# Side-chain changes in a minibinder against a Neptuniibacter universal stress protein

The target is a universal stress protein from Neptuniibacter, or possibly one domain of it: MFKKVLVPIDLQDPAGAKRSLTTVAEYSSDDVELHLMSVLPGYQMPMVASYFPKEAVAKALSAMKQELKTLAGNILGDREFSVEVCEGKAHQAIVKHAGEIGADLIIIGAQKHGAVEKMMLGTVTAKVTERAKCSVLVLKS

The starting design is a 63-residue minibinder: HLLEGLKPELKVNKSGKLQLIVSWKGKVALVFPLPDSIKASDKKAVDEWAEEHTKVANEFFKN

This is the structural model for those sequences.
Amino acid sequence: MFKKVLVPIDLQDPAGAKRSLTTVAEYSSDDVELHLMSVLPGYQMPMVASYFPKEAVAKALSAMKQELKTLAGNILGDREFSVEVCEGKAHQAIVKHAGEIGADLIIIGAQKHGAVEKMMLGTVTAKVTERAKCSVLVLKS
Amino acid sequence: HLLEGLKPELKVNKSGKLQLIVSWKGKVALVFPLPDSIKASDKKAVDEWAEEHTKVANEFFKN
Repeated sequence: MFKKVLVPIDLQDPAGAKRSLTTVAEYSSDDVELHLMSVLPGYQMPMVASYFPKEAVAKALSAMKQELKTLAGNILGDREFSVEVCEGKAHQAIVKHAGEIGADLIIIGAQKHGAVEKMMLGTVTAKVTERAKCSVLVLKS
Repeated sequence: HLLEGLKPELKVNKSGKLQLIVSWKGKVALVFPLPDSIKASDKKAVDEWAEEHTKVANEFFKN
């Protein structure tokens, strides 16, 4: 059974985050080591990135980490968990972090569950599933 | 015994890696990458691994 679980959370989608965290409680026992993460998107254009002070980036990371702790605490109650915020492309950051912590499961949501779009995964979910070295639980609803 | 609506599938992904995908009721799927210790050409080992992990997924979804 899985012992160390990574759950990426999209803070721009609080309803989706709540569904993911609620499902984590359903599929994992309290003795499972629970790691939550969010990703601050990296800037694609190096010249634009140089205009942002490092202090502003650090403040944004700290604010996201606190937001993730608060959201998760409200849903998970007394359950222990860790939080981390990574910078970069979401699928790369997720797979890299899973390797760094030695996660044996990634829990991640799919997008576009309409009848025609039911068979399509979001780009992040599809790339994580393709590239992860550990098992992946895909939540389609 | 297996849950109603449990659907195991072996697939090769875009990176050429073999994966076992166990979906349940079209709502969730558990994806297991083939471990490096098992060669994809070893059909017996792959089938045994897939059967074992289908049971793991079944127990996971029951809880």

The site centres on the target strand S135–L139, which pairs with the binder's third strand through backbone hydrogen bonds. Target M1, F2, Y27 and L137 form a largely hydrophobic patch facing that strand and the binder's helix, while T129, E130 and K133 offer a more polar surface to its first two strands and the loop between them.

All structures and binding outcomes here are computed, not measured. Each variant is made from, and compared with, the best design so far, called the reference.

## 1. K27→R/V31→I

Both positions lie in the binder's third strand. K27 bonds backbone to backbone with target K140; V31 does so with target V136 and also rests against T129. The predicted effect is neutral, and the reference stays. R27 and I31 keep these contacts, probably because strand pairing uses the main chain and both replacements conserve side-chain character.

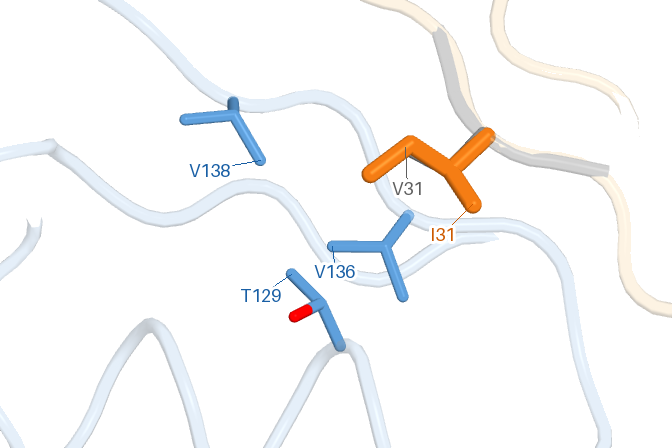
Binder V31→I beside target T129, V136 and V138, with the old side chain gray, the new one orange and target residues blue. In every panel, a dashed line is a polar contact in that particular model; the discussion ignores those that don't recur across predictions.

## 2. F32→L/F61→Y

Binder F32, in the third strand, grazes target F2 and S135, while F61, in the helix, lies against target Y27 and L137. The predicted effect is strongly negative. L32 only brushes S135, and Y61 barely reaches Y27 and L137. A smaller side chain at 32 and an added hydroxyl at 61 may each loosen the hydrophobic packing.

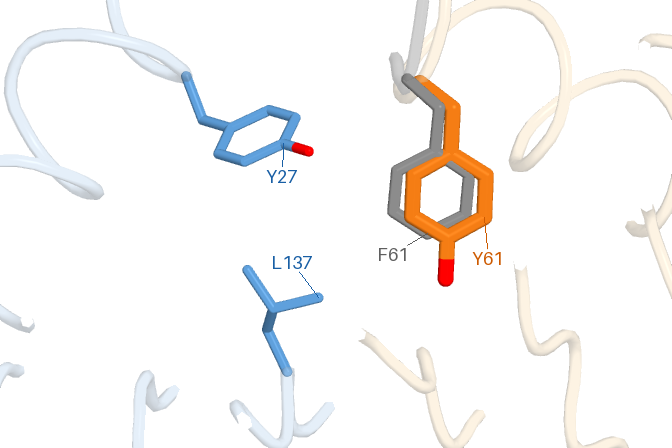
Binder F61→Y with target Y27 and L137.

## 3. L30→Y/F60→Q

Binder L30 sits against target F2 and L137, and the helix residue F60 covers both, along with M1 and Y27. The pair has a large negative predicted effect. Y30 keeps its partners and adds target L105, but Q60 retains only M1 and F2, and binder N13 loses its hydrogen bond to target E130. Bringing polar groups into a hydrophobic patch plausibly costs more than the added contact returns.

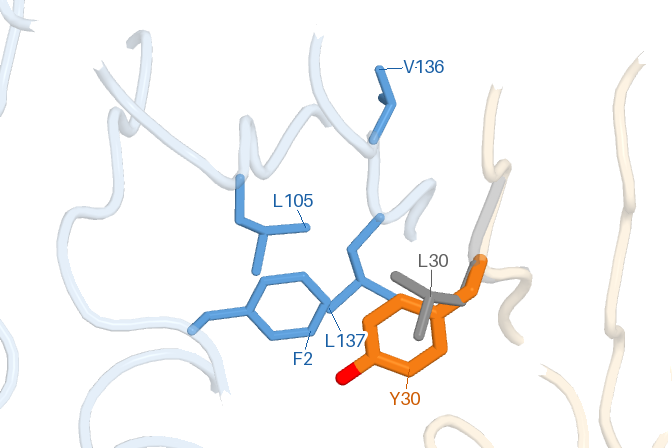
Binder L30→Y among target F2, L105, V136 and L137.

## 4. Q19→Y/L30→E

Q19, in the binder's second strand, hydrogen-bonds to the backbone of target T129, and L30 contacts target F2 and L137. The predicted effect is sharply negative. The variant cannot be placed reliably on the target, so its contacts are unknown. Burying a carboxylate among hydrophobic residues is a likely penalty, though replacing the Q19 amide may also matter.

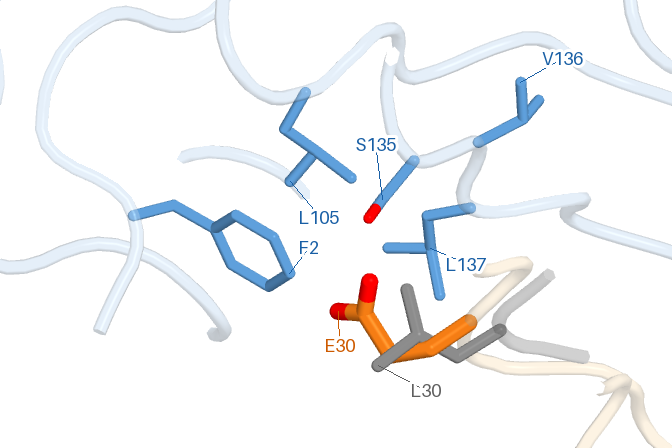
Binder L30→E, laid onto the reference pose, near target F2, L105 and L137.

## 5. W24→Y/F60→L

W24, in the binder's second strand, only skims target Y27, whereas F60 spans target M1, F2, Y27 and L137. Here the predicted effect is positive, and the variant becomes the reference, carrying both mutations forward. Y24 has no persistent contact with the target, and L60 rests on Y27 alone. The contacts do not explain the gain, and neither mutation can be credited separately.

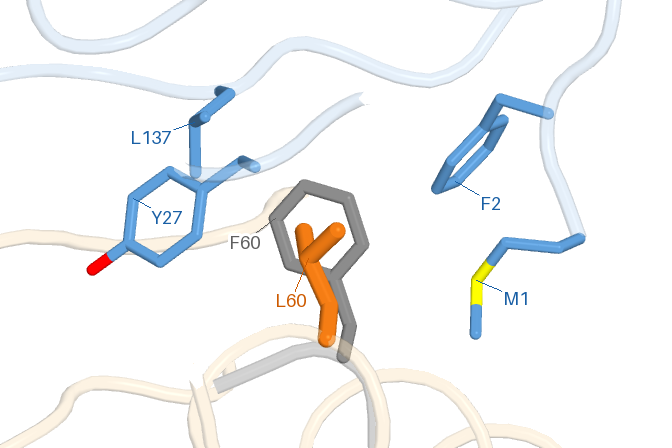
Binder F60→L with target M1, F2, Y27 and L137.

## 6. F32→M/F61→Y

Binder F32 lightly touches target F2 and S135, and F61 lies against target Y27 and L137. The predicted effect is negative by a wide margin. The binder settles in a different position, with M32 against F2 and S135, and Y61 contacting and hydrogen-bonding to target V138 and K140. Binder K14 gains a salt bridge to target E130, but S15 loses its hold there. The new polar contacts apparently do not compensate for those given up.

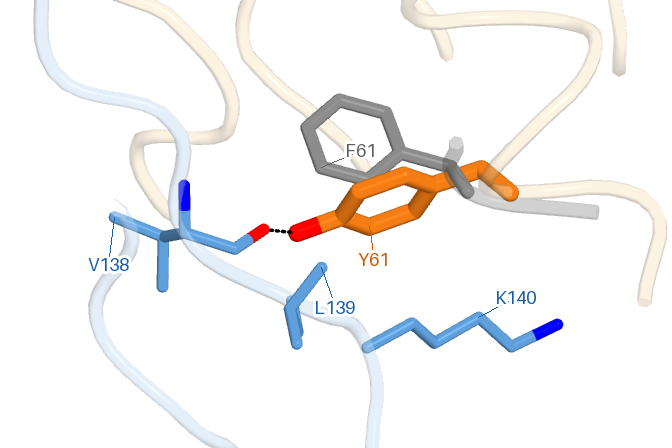
Binder F61→Y near target V138, L139 and K140, with the old binder laid onto the new pose.

## 7. L30→M/F61→L

Binder L30 and F61 share target L137, with L30 also meeting F2 and F61 meeting Y27. Although both replacements are hydrophobic, the predicted effect is strongly negative. M30 keeps its partners, but L61 makes no lasting contact. Despite small gains elsewhere, binder L60 leaves target Y27 and binder K27 loses its backbone bond to target K140. Leucine may be too short to hold the helix against the patch.

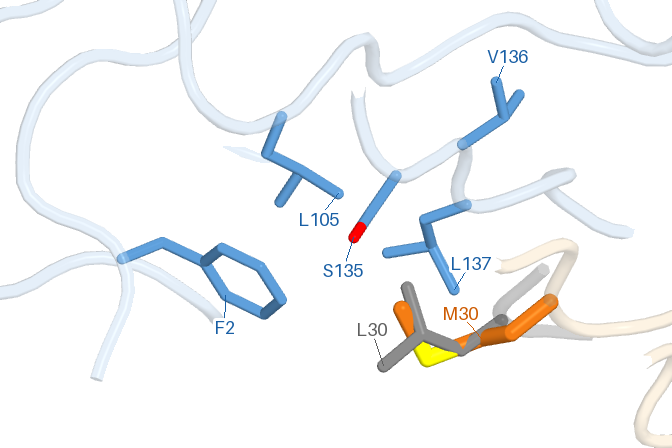
Binder L30→M with target F2, L105 and L137.

## 8. F32→L/F61→L

This variant replaces two binder rings: F32, at the fringe of target F2 and S135, and F61, against target Y27 and L137. A large negative effect is predicted. The binder moves, both leucines merely graze the target, L60 loses target Y27, and S15 loses its backbone bond to target E130. Hydrophobicity alone seems insufficient, and ring size or shape probably matters at one or both positions.

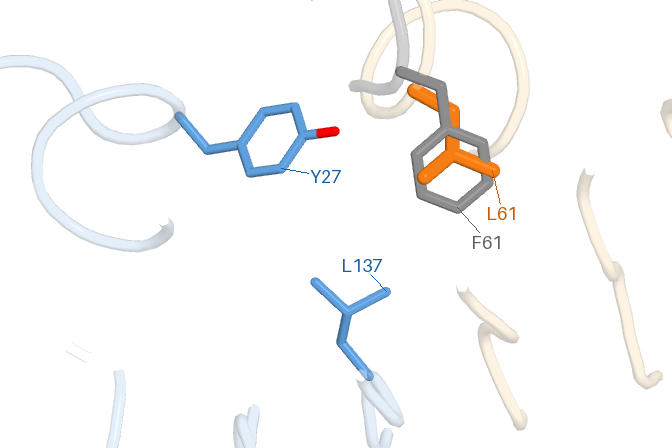
Binder F61→L beside target Y27 and L137.

## 9. L30→V/F32→Y

On the binder's third strand, L30 contacts target F2 and L137, and F32 brushes F2 and S135. The predicted effect is again strongly negative. V30 only skims target V136 and L137, while Y32 settles against S135. Neither now reaches F2, which suggests that the shorter valine leaves a gap that the tyrosine does not fill.

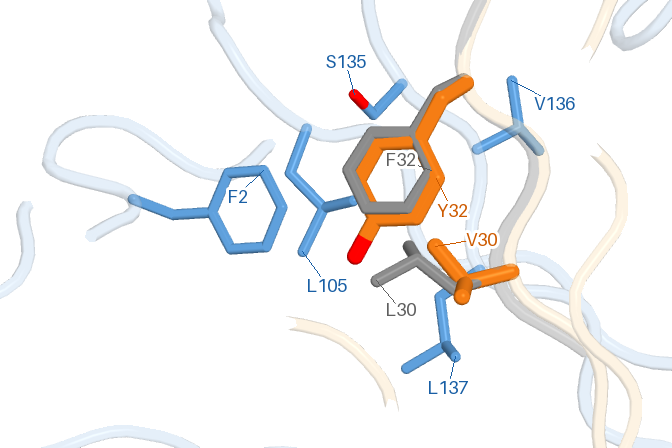
Binder L30→V/F32→Y with target F2, S135, V136 and L137.

## 10. V56→M/F61→R

In the binder's helix, V56 has slight contact with target M1, and F61 covers Y27 and L137. The predicted effect is heavily negative. M56 lies against M1 and binder V28 gains target L139, but R61 finds no stable partner and L60 loses target Y27. A flexible, charged side chain is probably a poor substitute for a ring on this hydrophobic surface.

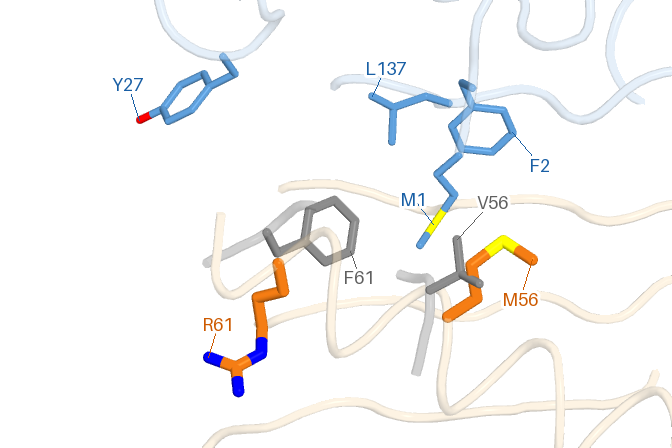
Binder V56→M/F61→R with target M1, F2, Y27 and L137.

## 11. L18→V/V28→I

L18, in the binder's second strand, has no regular target contact; V28, in the third, grazes target Y27 and L137–L139. The predicted effect is essentially nil, so neither mutation is kept. V18 stays out of the interface, and I28 fits more closely against Y27, L137 and L139. The extra methyl group appears to be accommodated without a net benefit for the pair.

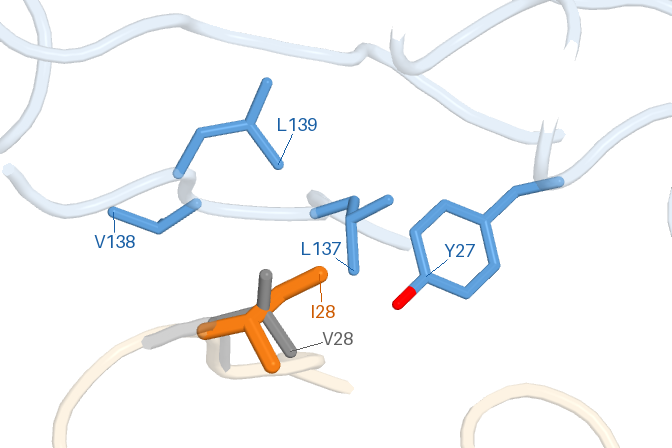
Binder V28→I with target Y27, L137, V138 and L139.

## 12. V28→Y/V31→I

Binder V28 lightly touches target Y27 and L137–L139, while V31 rests against T129 and pairs with V136. The predicted effect is positive, and both mutations enter the new reference. Y28 lies against L139 and I31 keeps the valine's contacts, although binder F61 loses target Y27. Since V31→I belonged to neutral variant 1, the broad ring at 28 is the likelier contributor, but it is not tested alone.

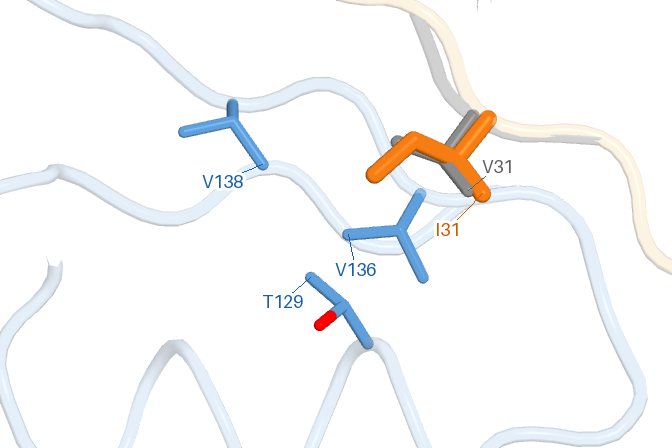
Binder V31→I with target T129, V136 and V138.

## 13. Y28→H/L60→K

In the current reference, binder Y28 contacts target L139 and L60 contacts target M1. The predicted effect is large and negative. H28 keeps L139 and hydrogen-bonds to the backbone of target K140, and K60 bonds to that of target Y27. However, binder K27 loses its pairing with K140, and F61 loses target L137. The polar replacements seem to gain their bonds at the expense of strand pairing and hydrophobic packing.

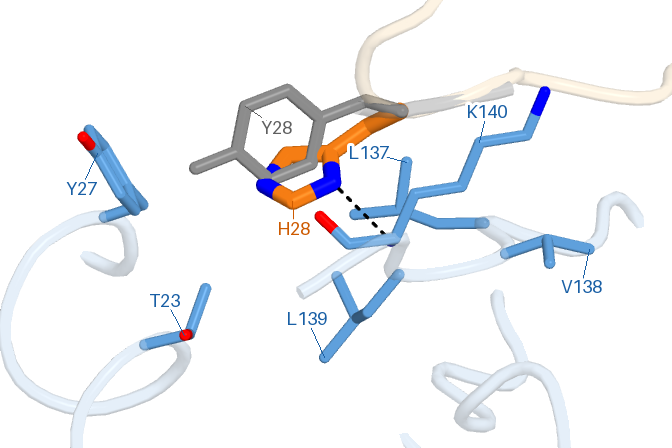
Binder Y28→H near target Y27, L139 and K140.

## 14. N13→R/K27→E

N13, in the binder's first strand, hydrogen-bonds to the backbone of target E130, and K27 pairs with target K140. The predicted effect is neutral, leaving the reference in place. R13 lies against E130 and bonds to the backbone of target T129, E130 and A132, while binder Q19 loses its bond to T129, so gain and loss may cancel. E27 keeps its pairing despite the charge reversal, as expected of a main-chain interaction.

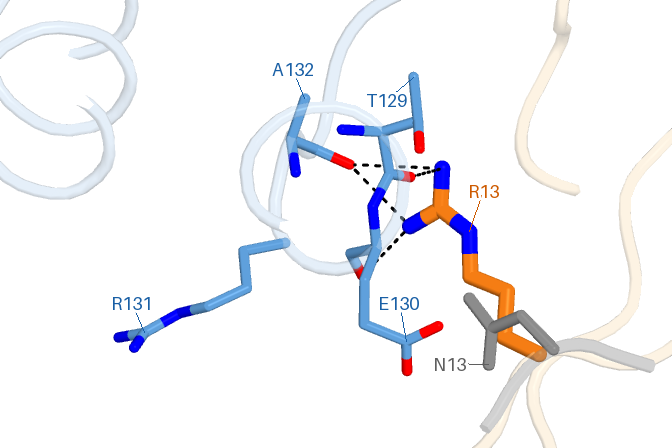
Binder N13→R with target T129, E130, R131 and A132.

## 15. N13→D/G26→I

Binder N13 bonds to the backbone of target E130, and G26, in the loop before the third strand, grazes target K140. For this pair the predicted effect is strongly negative. D13 loses the bond and only brushes E130, while I26 remains marginal to K140. Aspartate lacks the hydrogen-bond donor of asparagine and arginine and may be repelled by E130; replacing glycine could also strain the loop.

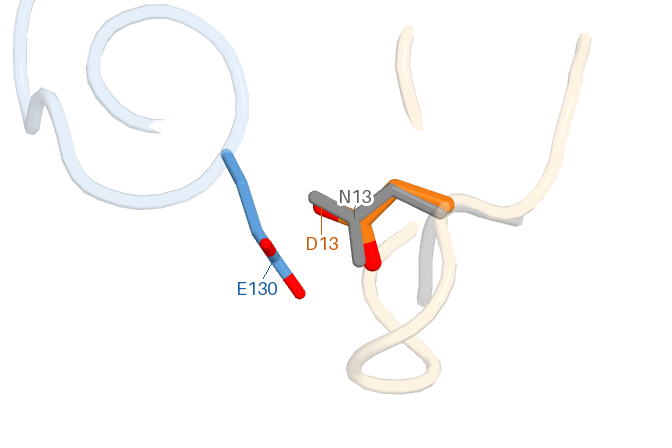
Binder N13→D beside target E130.

## 16. L60→M/F61→R

These neighbours in the binder's helix contact target M1 and L137, respectively. The predicted effect is far into the negative. M60 reaches both M1 and F2, and binder Y28 gains L137, but R61 again fails to engage the target consistently. The resemblance to variant 10 points to the arginine as the likely liability.

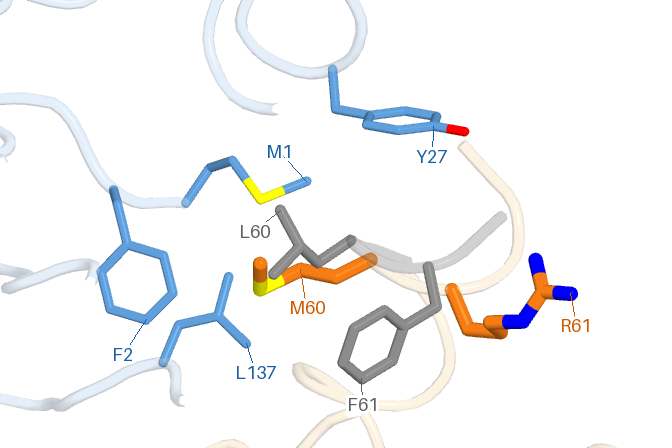
Binder L60→M/F61→R with target M1, F2, Y27 and L137.

## 17. P33→M/L60→F

P33, in the binder's third strand, lies against target C134, and L60 against target M1. The predicted effect is positive, making this variant the reference. M33 keeps C134, the restored F60 spans target M1, F2, Y27 and L137, and F61 regains Y27, although binder S15 loses its backbone bond to target E130. Fuller coverage of the patch may help, as may removing proline from a strand. Because the opposite change at 60 belonged to an improvement in variant 5, phenylalanine cannot simply take the credit.

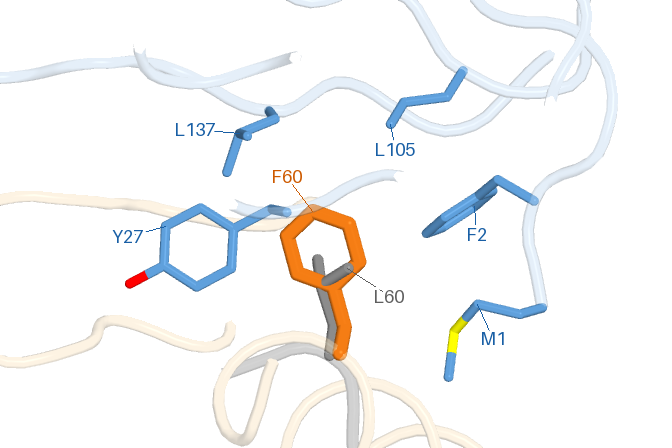
Binder L60→F among target M1, F2, Y27, L105 and L137.

## 18. K14→F/F61→N

Binder K14, in a loop, grazes target E130, and F61 lies against target Y27 and L137. The predicted effect is strongly negative. No dependable binding arrangement emerges, so new contacts cannot be assigned. A small polar amide would be expected to cover the patch poorly, and the loop also loses a positive charge near E130.

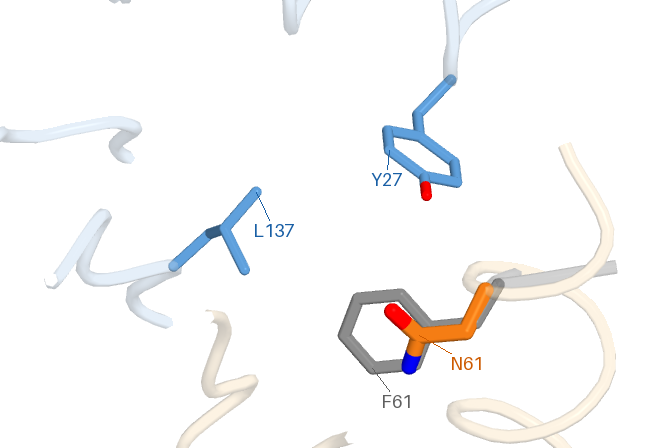
Binder F61→N, laid onto the reference pose, with target Y27 and L137.

## The final design and what the target favors

The best design overall is variant 17: HLLEGLKPELKVNKSGKLQLIVSYKGKYALIFMLPDSIKASDKKAVDEWAEEHTKVANEFFKN

It differs from the start by W24→Y/V28→Y/V31→I/P33→M, with position 60 back at phenylalanine. Its predicted binding is far better than that of the starting design, and its interface is modelled with confidence.

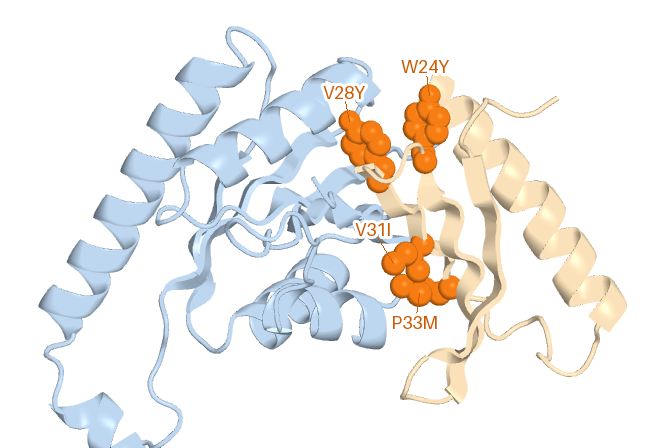
The final complex, with the target pale blue, the binder pale orange and side chains that differ from the start as orange spheres.

The predictions favor a paired strand supported by hydrophobic side chains. Binder positions 27, 29 and 31 bond through the backbone to target K140, V138 and V136. Position 27 accepts either charge, and 31 accepts valine or isoleucine against target T129.

Binder L30, F32 and F61 are best retained over the patch formed by target F2, Y27 and L137. Every variant replacing one of them has a strongly negative predicted effect, though always with a second mutation present. Position 60 suits phenylalanine or leucine. Tyrosine at 28, against target Y27 and L139, and methionine at 33, against target C134, each belong to a favored pair, as does tyrosine at 24, whose role is unexplained.

On the polar side, binder S15 and Q19 hydrogen-bond to target E130 and T129, and position 13 appears to prefer a donor, asparagine or arginine. The predictions argue against charged or polar replacements at 30, 60 and 61, smaller side chains at 30, 32 and 61, and aspartate at 13 combined with isoleucine at 26. They also discourage adding hydrogen bonds at the expense of the hydrophobic patch or the strand pairing.